The binder covers a patch of strands and loops, bordered by a helix, on a DUF306 domain-containing protein from Alphaproteobacteria. The binder's first helix lies across this surface, and its third strand pairs with a target strand.

Target sequence: MKRRSLLLALLLAACAQTTAPAPGPATSYLAGTSWLRIDDENANPHGALLEFTDDGASGYTGCNRWFASVTHNGEALRFGAIGMTRMACPTLMQRDTERNFLAVLEATRYGHYDQEALVLLDAQQTVIARFNRN

Starting binder: MDELERAIRRRGRFADMILRAFSRADLRFNPRGLRRYERENGVRFRLVRLEPDEEDGVPLIFLEAENLRTGEREEFVYRAPRPDQ

Folding the sequences together gives this model.
């Protein structure tokens, strides 16, 4: 029993669309970036720090260290439960900086770049914080 | 400012380690997991109290962690959101 096939197969350069990477819990365009808050006039000398990591966001409130999970999809941005240290803030300025920053985290619903700044917005799309890239 | 910021980020490696570890659900509500973490990392946890936030009723978890190698102690609060309640 013999099968003879002498026909050359069509050379189709299949533009194989490589499968998009599966979405993972840490897939965020913000991951690995670090931001210093610039719009809080009370933040002297220790402004709030926001760093996006593979598993969330963390940094410094102006007084305490903090961590929260992040949900990020396009410009939609939301912080989850906030864990932080409980150091007594040495000054009223640090306490006010921390209070204002925590309110920003809880109110955030959107984030986007304005040139080189990160801008956070509430549910009414009012700007509530601005950060410079660190 | 970059140097101050870097110094601030380097401070509290123990605190950052605990914040990341305790944010995991499998540790927060798993006593066996917590005790295993304590043994493996030389840490002692103490749950201080659970209470609602005065202003909005969101559950607060107060925690102390001790680094058994250095004696360093840090206090923490976790503010759980209202997702399912």
């Amino acid at each position: 029993m013999k099968r003879r096939s002498l026909l050359l197969a069509l050379l189709l350069a299949a533009c194989a669309q490589t499968t998009a990477p599966a979405p993972g819990p840490a897939t965020s365009y913000l991951a690995g970036t670090s931001w210093l808050r610039i719009d809080d006039e009370n933040a002297n000398p220790h402004g709030a720090l926001l760093e996006f990591t593979d598993d969330g966001a963390s940094g410094y409130t102006g007084c305490n260290r903090w961590f929260a999970s992040v949900t990020h999809n396009g410009e939609a941005l939301r912080f989850g439960a906030i864990g932080m240290t409980r150091m007594a803030c040495p000054t009223l300025m640090q306490r006010d900086t921390e209070r204002n920053f925590l309110a920003v985290l809880e109110a955030t619903r959107y984030g986007h770049y304005d040139q080189e700044a990160l801008v956070l917005l509430d549910a009414q799309q009012t700007v509530i914080a601005r950060f410079n890239r660190n | 400012m970059d140097e101050l910021e870097r110094a601030i980020r380097r401070r509290g490696r123990f605190a950052d380690m605990i914040l990341r570890a305790f944010s995991r659900a499998d540790l927060r509500f798993n006593p066996r997991g917590l005790r295993r973490y304590e043994r493996e990392n030389g840490v002692r946890f103490r749950l201080v109290r659970l209470e609602p936030d005065e202003e909005d009723g969101v559950p607060l978890i107060f925690l102390e962690a001790e680094n058994l190698r250095t004696g360093e102690r840090e206090e923490f609060v976790y503010r759980a959101p209202r997702p399912d309640q």

All structures and binding effects here come from a computer model, not from measurements. Each step mutates the running best, initially the starting binder.

How is R20L+R79L predicted to change binding? It erodes binding. In the starting binder, helix residue Arg20 forms a salt bridge with target Asp55 and rests against Phe67, while strand residue Arg79 bridges to target Glu106 and shares a backbone hydrogen bond with Ile82. Leucine cannot form either bridge, a plausible cost, but the variant cannot be placed reliably on the target.

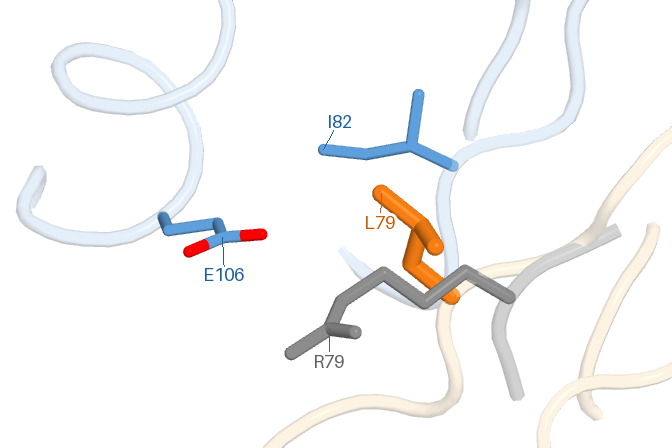
R79L beside target Ile82 and Glu106, with the old side chain gray, the new one orange and target residues blue. These views use one predicted model apiece and draw its polar contacts as dashes; the description keeps to bonds found in a majority of the models.

Would swapping the running best for F76I+Y78A improve predicted binding? No, it is a setback. On the binder's third strand, Phe76 lies against target Thr85 and Tyr78 covers target Gly83. Removing both rings may leave this surface poorly covered, though the model settles on no dependable arrangement.

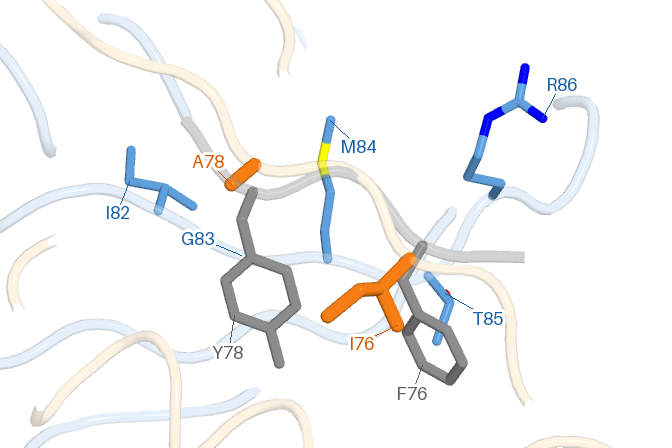
F76I+Y78A beside the target stretch from Ile82 to Arg86.

Is S23N+E75M expected to strengthen, weaken or preserve binding? It weakens binding, by this estimate. Binder Ser23, in the first helix, touches target Phe67, and Glu75, in the third strand, holds target Arg86 through packing, a backbone hydrogen bond and a salt bridge. Methionine gives up the complementary charge, but the variant's placement is uncertain and neither mutation is isolated.

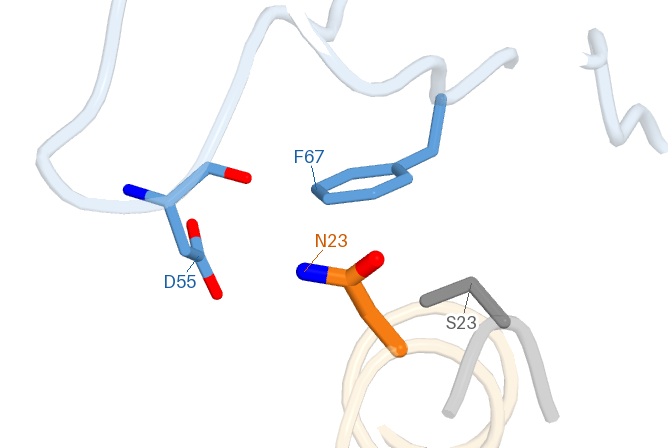
S23N near target Asp55 and Phe67, with the variant laid onto the earlier pose.

Does predicted binding rise after D56T? Yes, it rises sharply, and this becomes the running best. Neither aspartate nor threonine at this binder loop position keeps contact with the target, and elsewhere binder Glu75 stops packing against target Arg86. The contacts do not explain the gain.

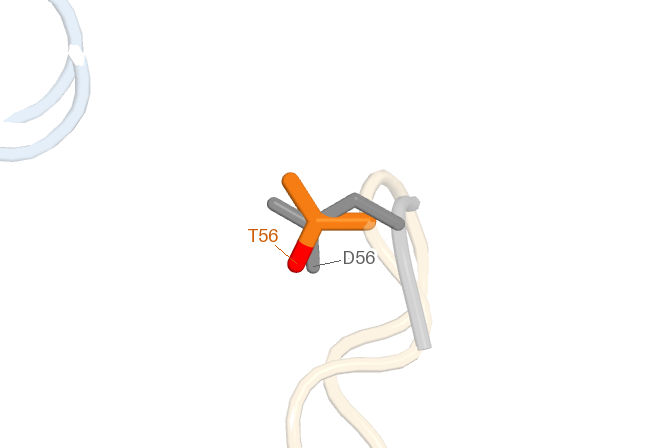
D56T, with the old binder laid onto the new pose and no target residue nearby.

What does A7R+R20L do to modelled binding? It erodes it severely. Position 7 of the binder's first helix has no lasting contact before or after. Leu20 keeps target Phe67 but loses the bridge to Asp55, the binder shifts, and its Arg82 loses a backbone hydrogen bond to target Arg78. The missing bridge is a likely cost, although A7R may contribute.

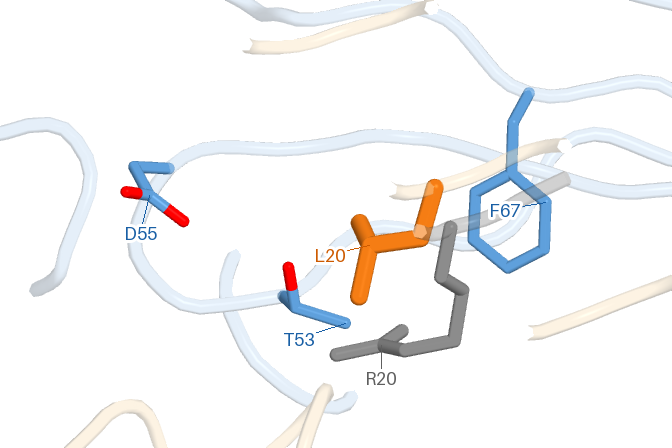
R20L beside target Thr53, Asp55 and Phe67.

Would the P83E variant improve on the running best? No, the model predicts a setback. Binder loop residue Pro83 grazes target Arg78, whereas glutamate finds no steady partner, and binder Ile8 gains contact with target Tyr60. These small changes offer no clear explanation.

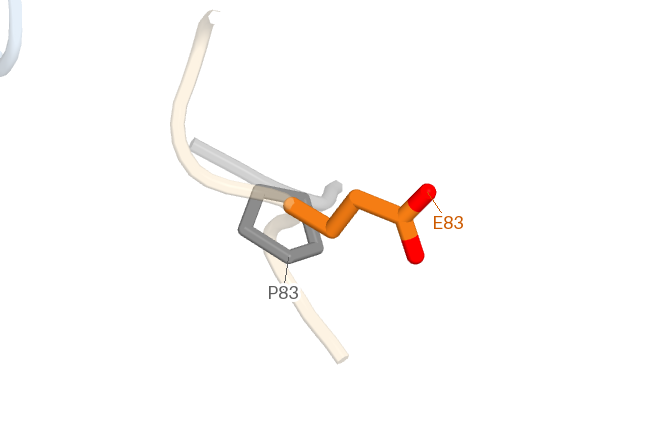
P83E, with no target residue close enough to draw.

What is the best estimate for S23Y: stronger, weaker or unchanged binding? Much weaker, by this estimate. Where the binder's serine touches only target Phe67, tyrosine also reaches Asp55 and Ala68. The binder shifts, and its Arg20 loses the bridge to target Asp55. The bulky ring seems to crowd out a useful charge pair.

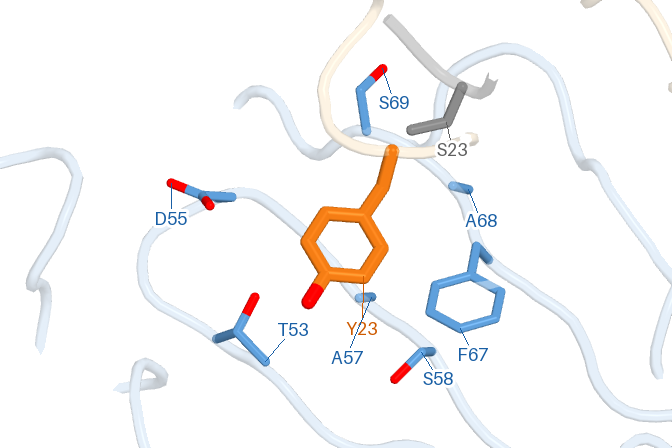
S23Y among target residues including Asp55, Phe67 and Ala68.

Does computed binding rise after V77I+D84I? No, it falls. On the binder's third strand, Ile77 keeps valine's backbone hydrogen bond to target Met84 and its contact with Arg86, but stops packing against Met84. In the binder's tail, replacing Asp84 removes a salt bridge to target Arg78, which also loses its hydrogen bond from binder Arg82 as the pose shifts. Either mutation could be responsible.

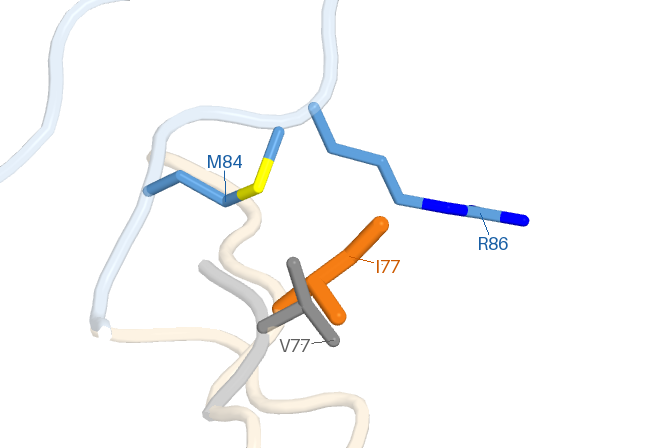
V77I beside target Met84 and Arg86, with the old binder laid onto the new pose.

How does L4A+V58H change predicted binding? It erodes it greatly. Binder helix residue Leu4 brushes target Tyr60, a contact alanine lacks. On the second strand, His58 turns valine's glancing contact with target Glu106 into packing and a hydrogen bond. However, the binder moves and its Arg82 and Asp84 both release target Arg78, which may outweigh the new bond.

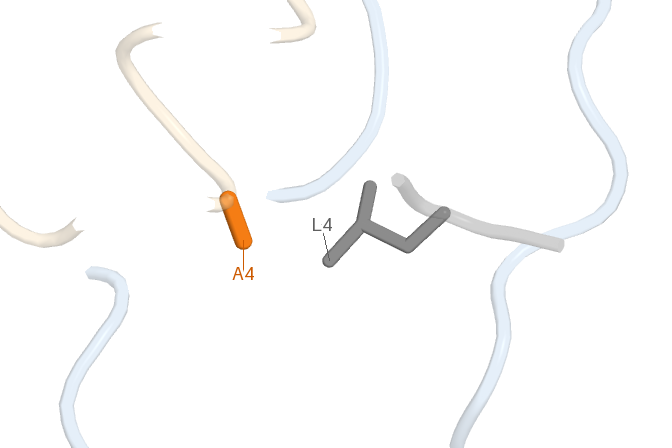
L4A, with the old binder laid onto the new pose and no target residue nearby.

Would adopting A80F+P83E improve modelled binding? Yes, it is an improvement, and both mutations join the running best. At the end of the binder's third strand, Phe80 settles against target Ala81, which alanine only skims. Binder Pro81 moves from target Ala81 to Glu106, and binder Glu75 packs against target Arg86 again. Glu83, like proline, only grazes target Arg78. Since P83E alone is a setback, the larger nonpolar surface of Phe80 probably supplies the gain.

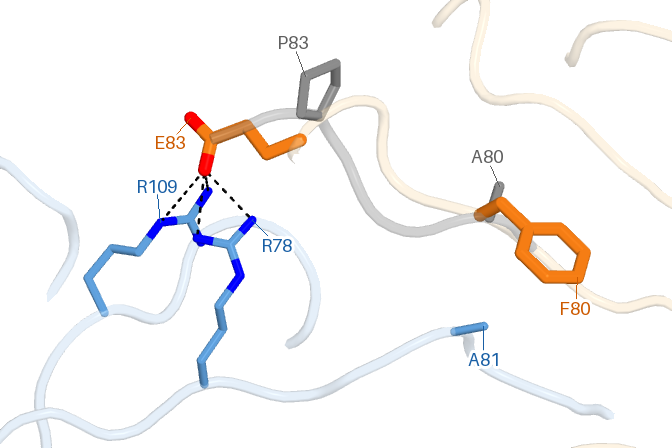
A80F+P83E beside target Arg78, Ala81 and Arg109.

Is Y78L likely to strengthen, weaken or preserve binding? It weakens it, by the model's estimate. Binder Tyr78 covers target Gly83, while leucine only skims Phe67, Ile82 and Gly83. The binder shifts, bringing its Phe22 onto target Phe67 and its Arg28 onto Ser69, but its Leu19 leaves target Trp66 and Gly83, and its Arg20 releases Asp55. A flat ring may fit better over glycine's exposed backbone.

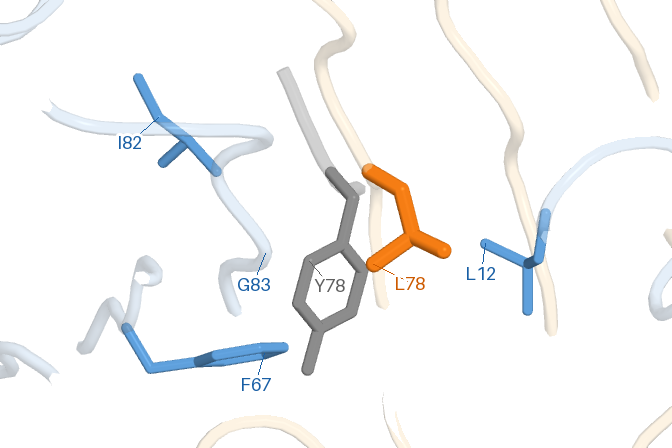
Y78L near target Phe67, Ile82 and Gly83, with the old binder laid onto the new pose.

Does predicted binding rise after E74R? No, it falls steeply. Binder strand residue Glu74 rests against target Thr85, and arginine loses that contact. In the shifted pose, binder Tyr78 gains target Phe67, but binder Leu19 leaves target Arg65, Trp66 and Gly83. Repulsion from nearby target Arg86 is a possible cause.

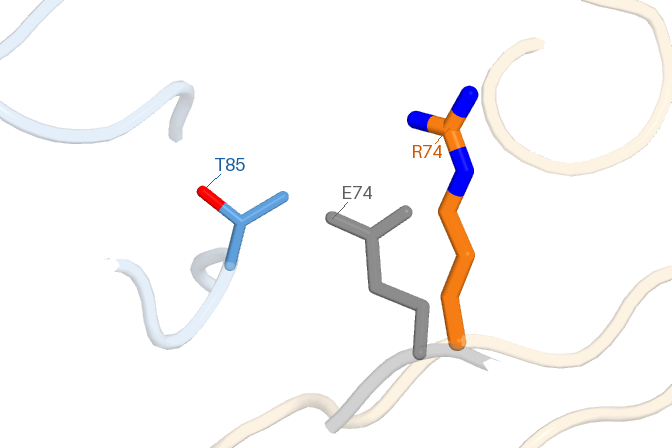
E74R beside target Thr85.

What does G12D+G33R do to computed binding? It boosts binding, and the pair enters the running best. In the binder's first helix, Gly12 scarcely reaches target Arg65, whereas Asp12 lies against it and forms a salt bridge alongside that of binder Asp16. Position 33, in the third helix, has no lasting contact either way. The new bridge is a plausible explanation, but neither mutation is tested alone.

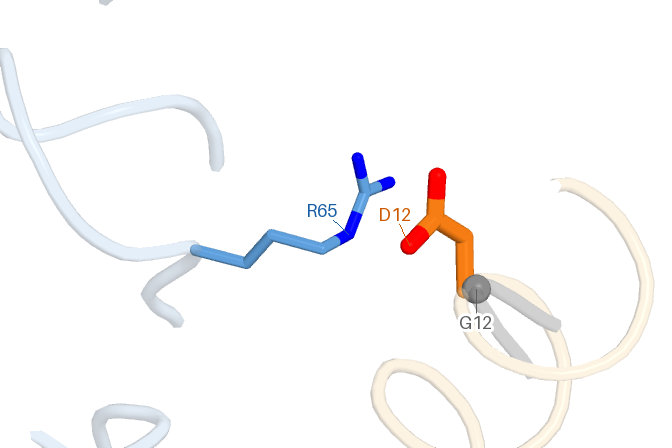
G12D beside target Arg65.

Would switching to N30R+E55D improve predicted binding? No, it is a major setback. Both positions are in binder loops: 30 makes no steady contact, and 55 grazes target Arg99 with either acid. The binder adopts a different pose, which these contacts do not explain.

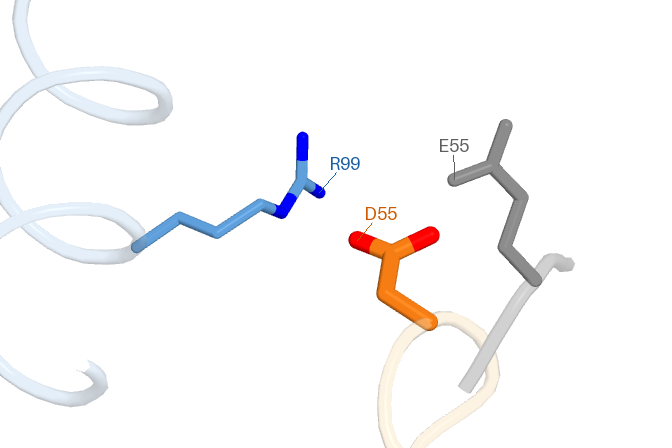
E55D beside target Arg99.

Is R20L+V77M estimated to strengthen, weaken or preserve binding? It weakens it, in the model. Binder Leu20 touches target Asp55 and Phe67 without a salt bridge, while Met77 keeps valine's contacts. Binder Asp12 loses its bridge to target Arg65, binder Glu74 gains target Thr85, and binder Arg79 moves its packing from target Leu102 to Glu106. Every variant containing R20L fares worse, suggesting that this charge matters, though it is never changed alone.

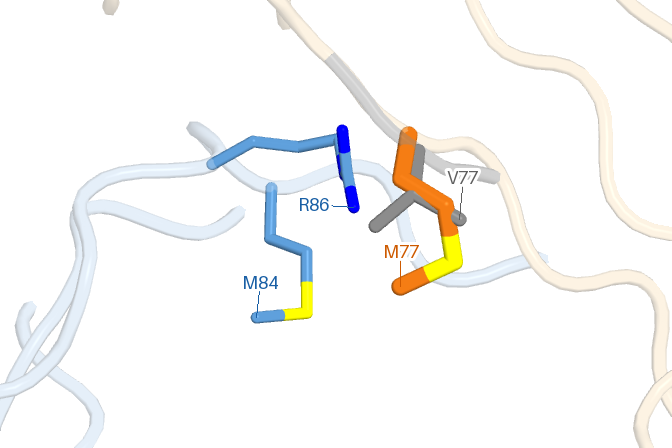
V77M beside target Met84 and Arg86.

Does modelled binding rise after Y78L, now that the running best carries G12D+G33R? No, it falls again. Leucine only brushes target Ile82 and Gly83, the binder shifts, and its Asp12 loses the bridge to target Arg65. The tyrosine ring apparently helps keep the first helix seated as well.

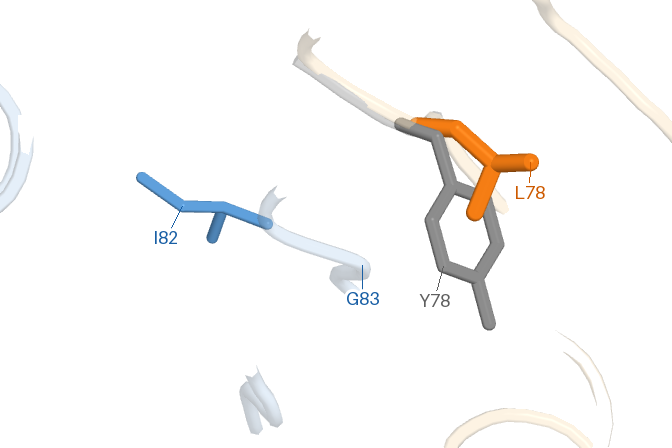
Y78L near target Ile82 and Gly83, with the old binder laid onto the new pose.

How does V48L+E55D change predicted binding? It leaves binding about as is, so the running best stands. Position 48, on the binder's first strand, has no lasting contact with either side chain, and the shorter acid at 55 loses a faint touch on target Arg99. E55D seems tolerable here, pointing tentatively to N30R as the cause of the earlier drop.

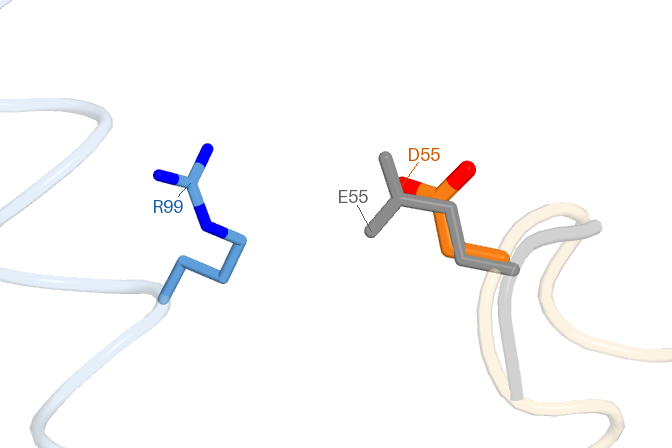
E55D near target Arg99.

The best design overall carries G12D+G33R+D56T+A80F+P83E. It is predicted to bind far better than the starting binder, with a confidently modelled interface.

Final binder: MDELERAIRRRDRFADMILRAFSRADLRFNPRRLRRYERENGVRFRLVRLEPDEETGVPLIFLEAENLRTGEREEFVYRFPREDQ

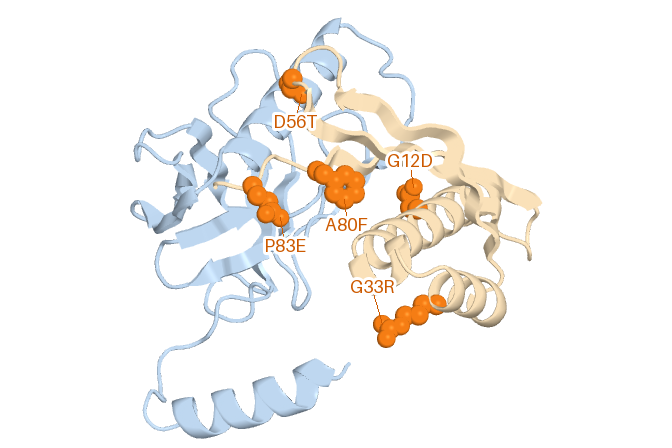
The final complex, with the target pale blue, the binder pale orange and side chains that differ from the start as orange spheres.

The predictions favor a binder strand whose positions 75, 77 and 79 pair backbones with target Arg86, Met84 and Ile82, with aromatic rings at 78 over target Gly83 and probably at 80 against Ala81. On the first helix, they favor nonpolar Leu19 against target Arg65, Trp66, Gly83 and Met84, and a small residue at 23 beside target Phe67.

Around this core, the favored design matches charges: binder acids at 12 and 16 meet target Arg65, at 75 Arg86, and at 84 Arg78 and Arg109, while binder arginines at 20 and 79 meet target Asp55 and Glu106. Threonine at binder position 56 is strongly favored over aspartate, for reasons the contacts leave open. The predictions argue against bulk at binder position 23, leucine at 78, arginine at 74 and, less certainly, arginine at 30 or nonpolar replacements for the salt-bridging residues.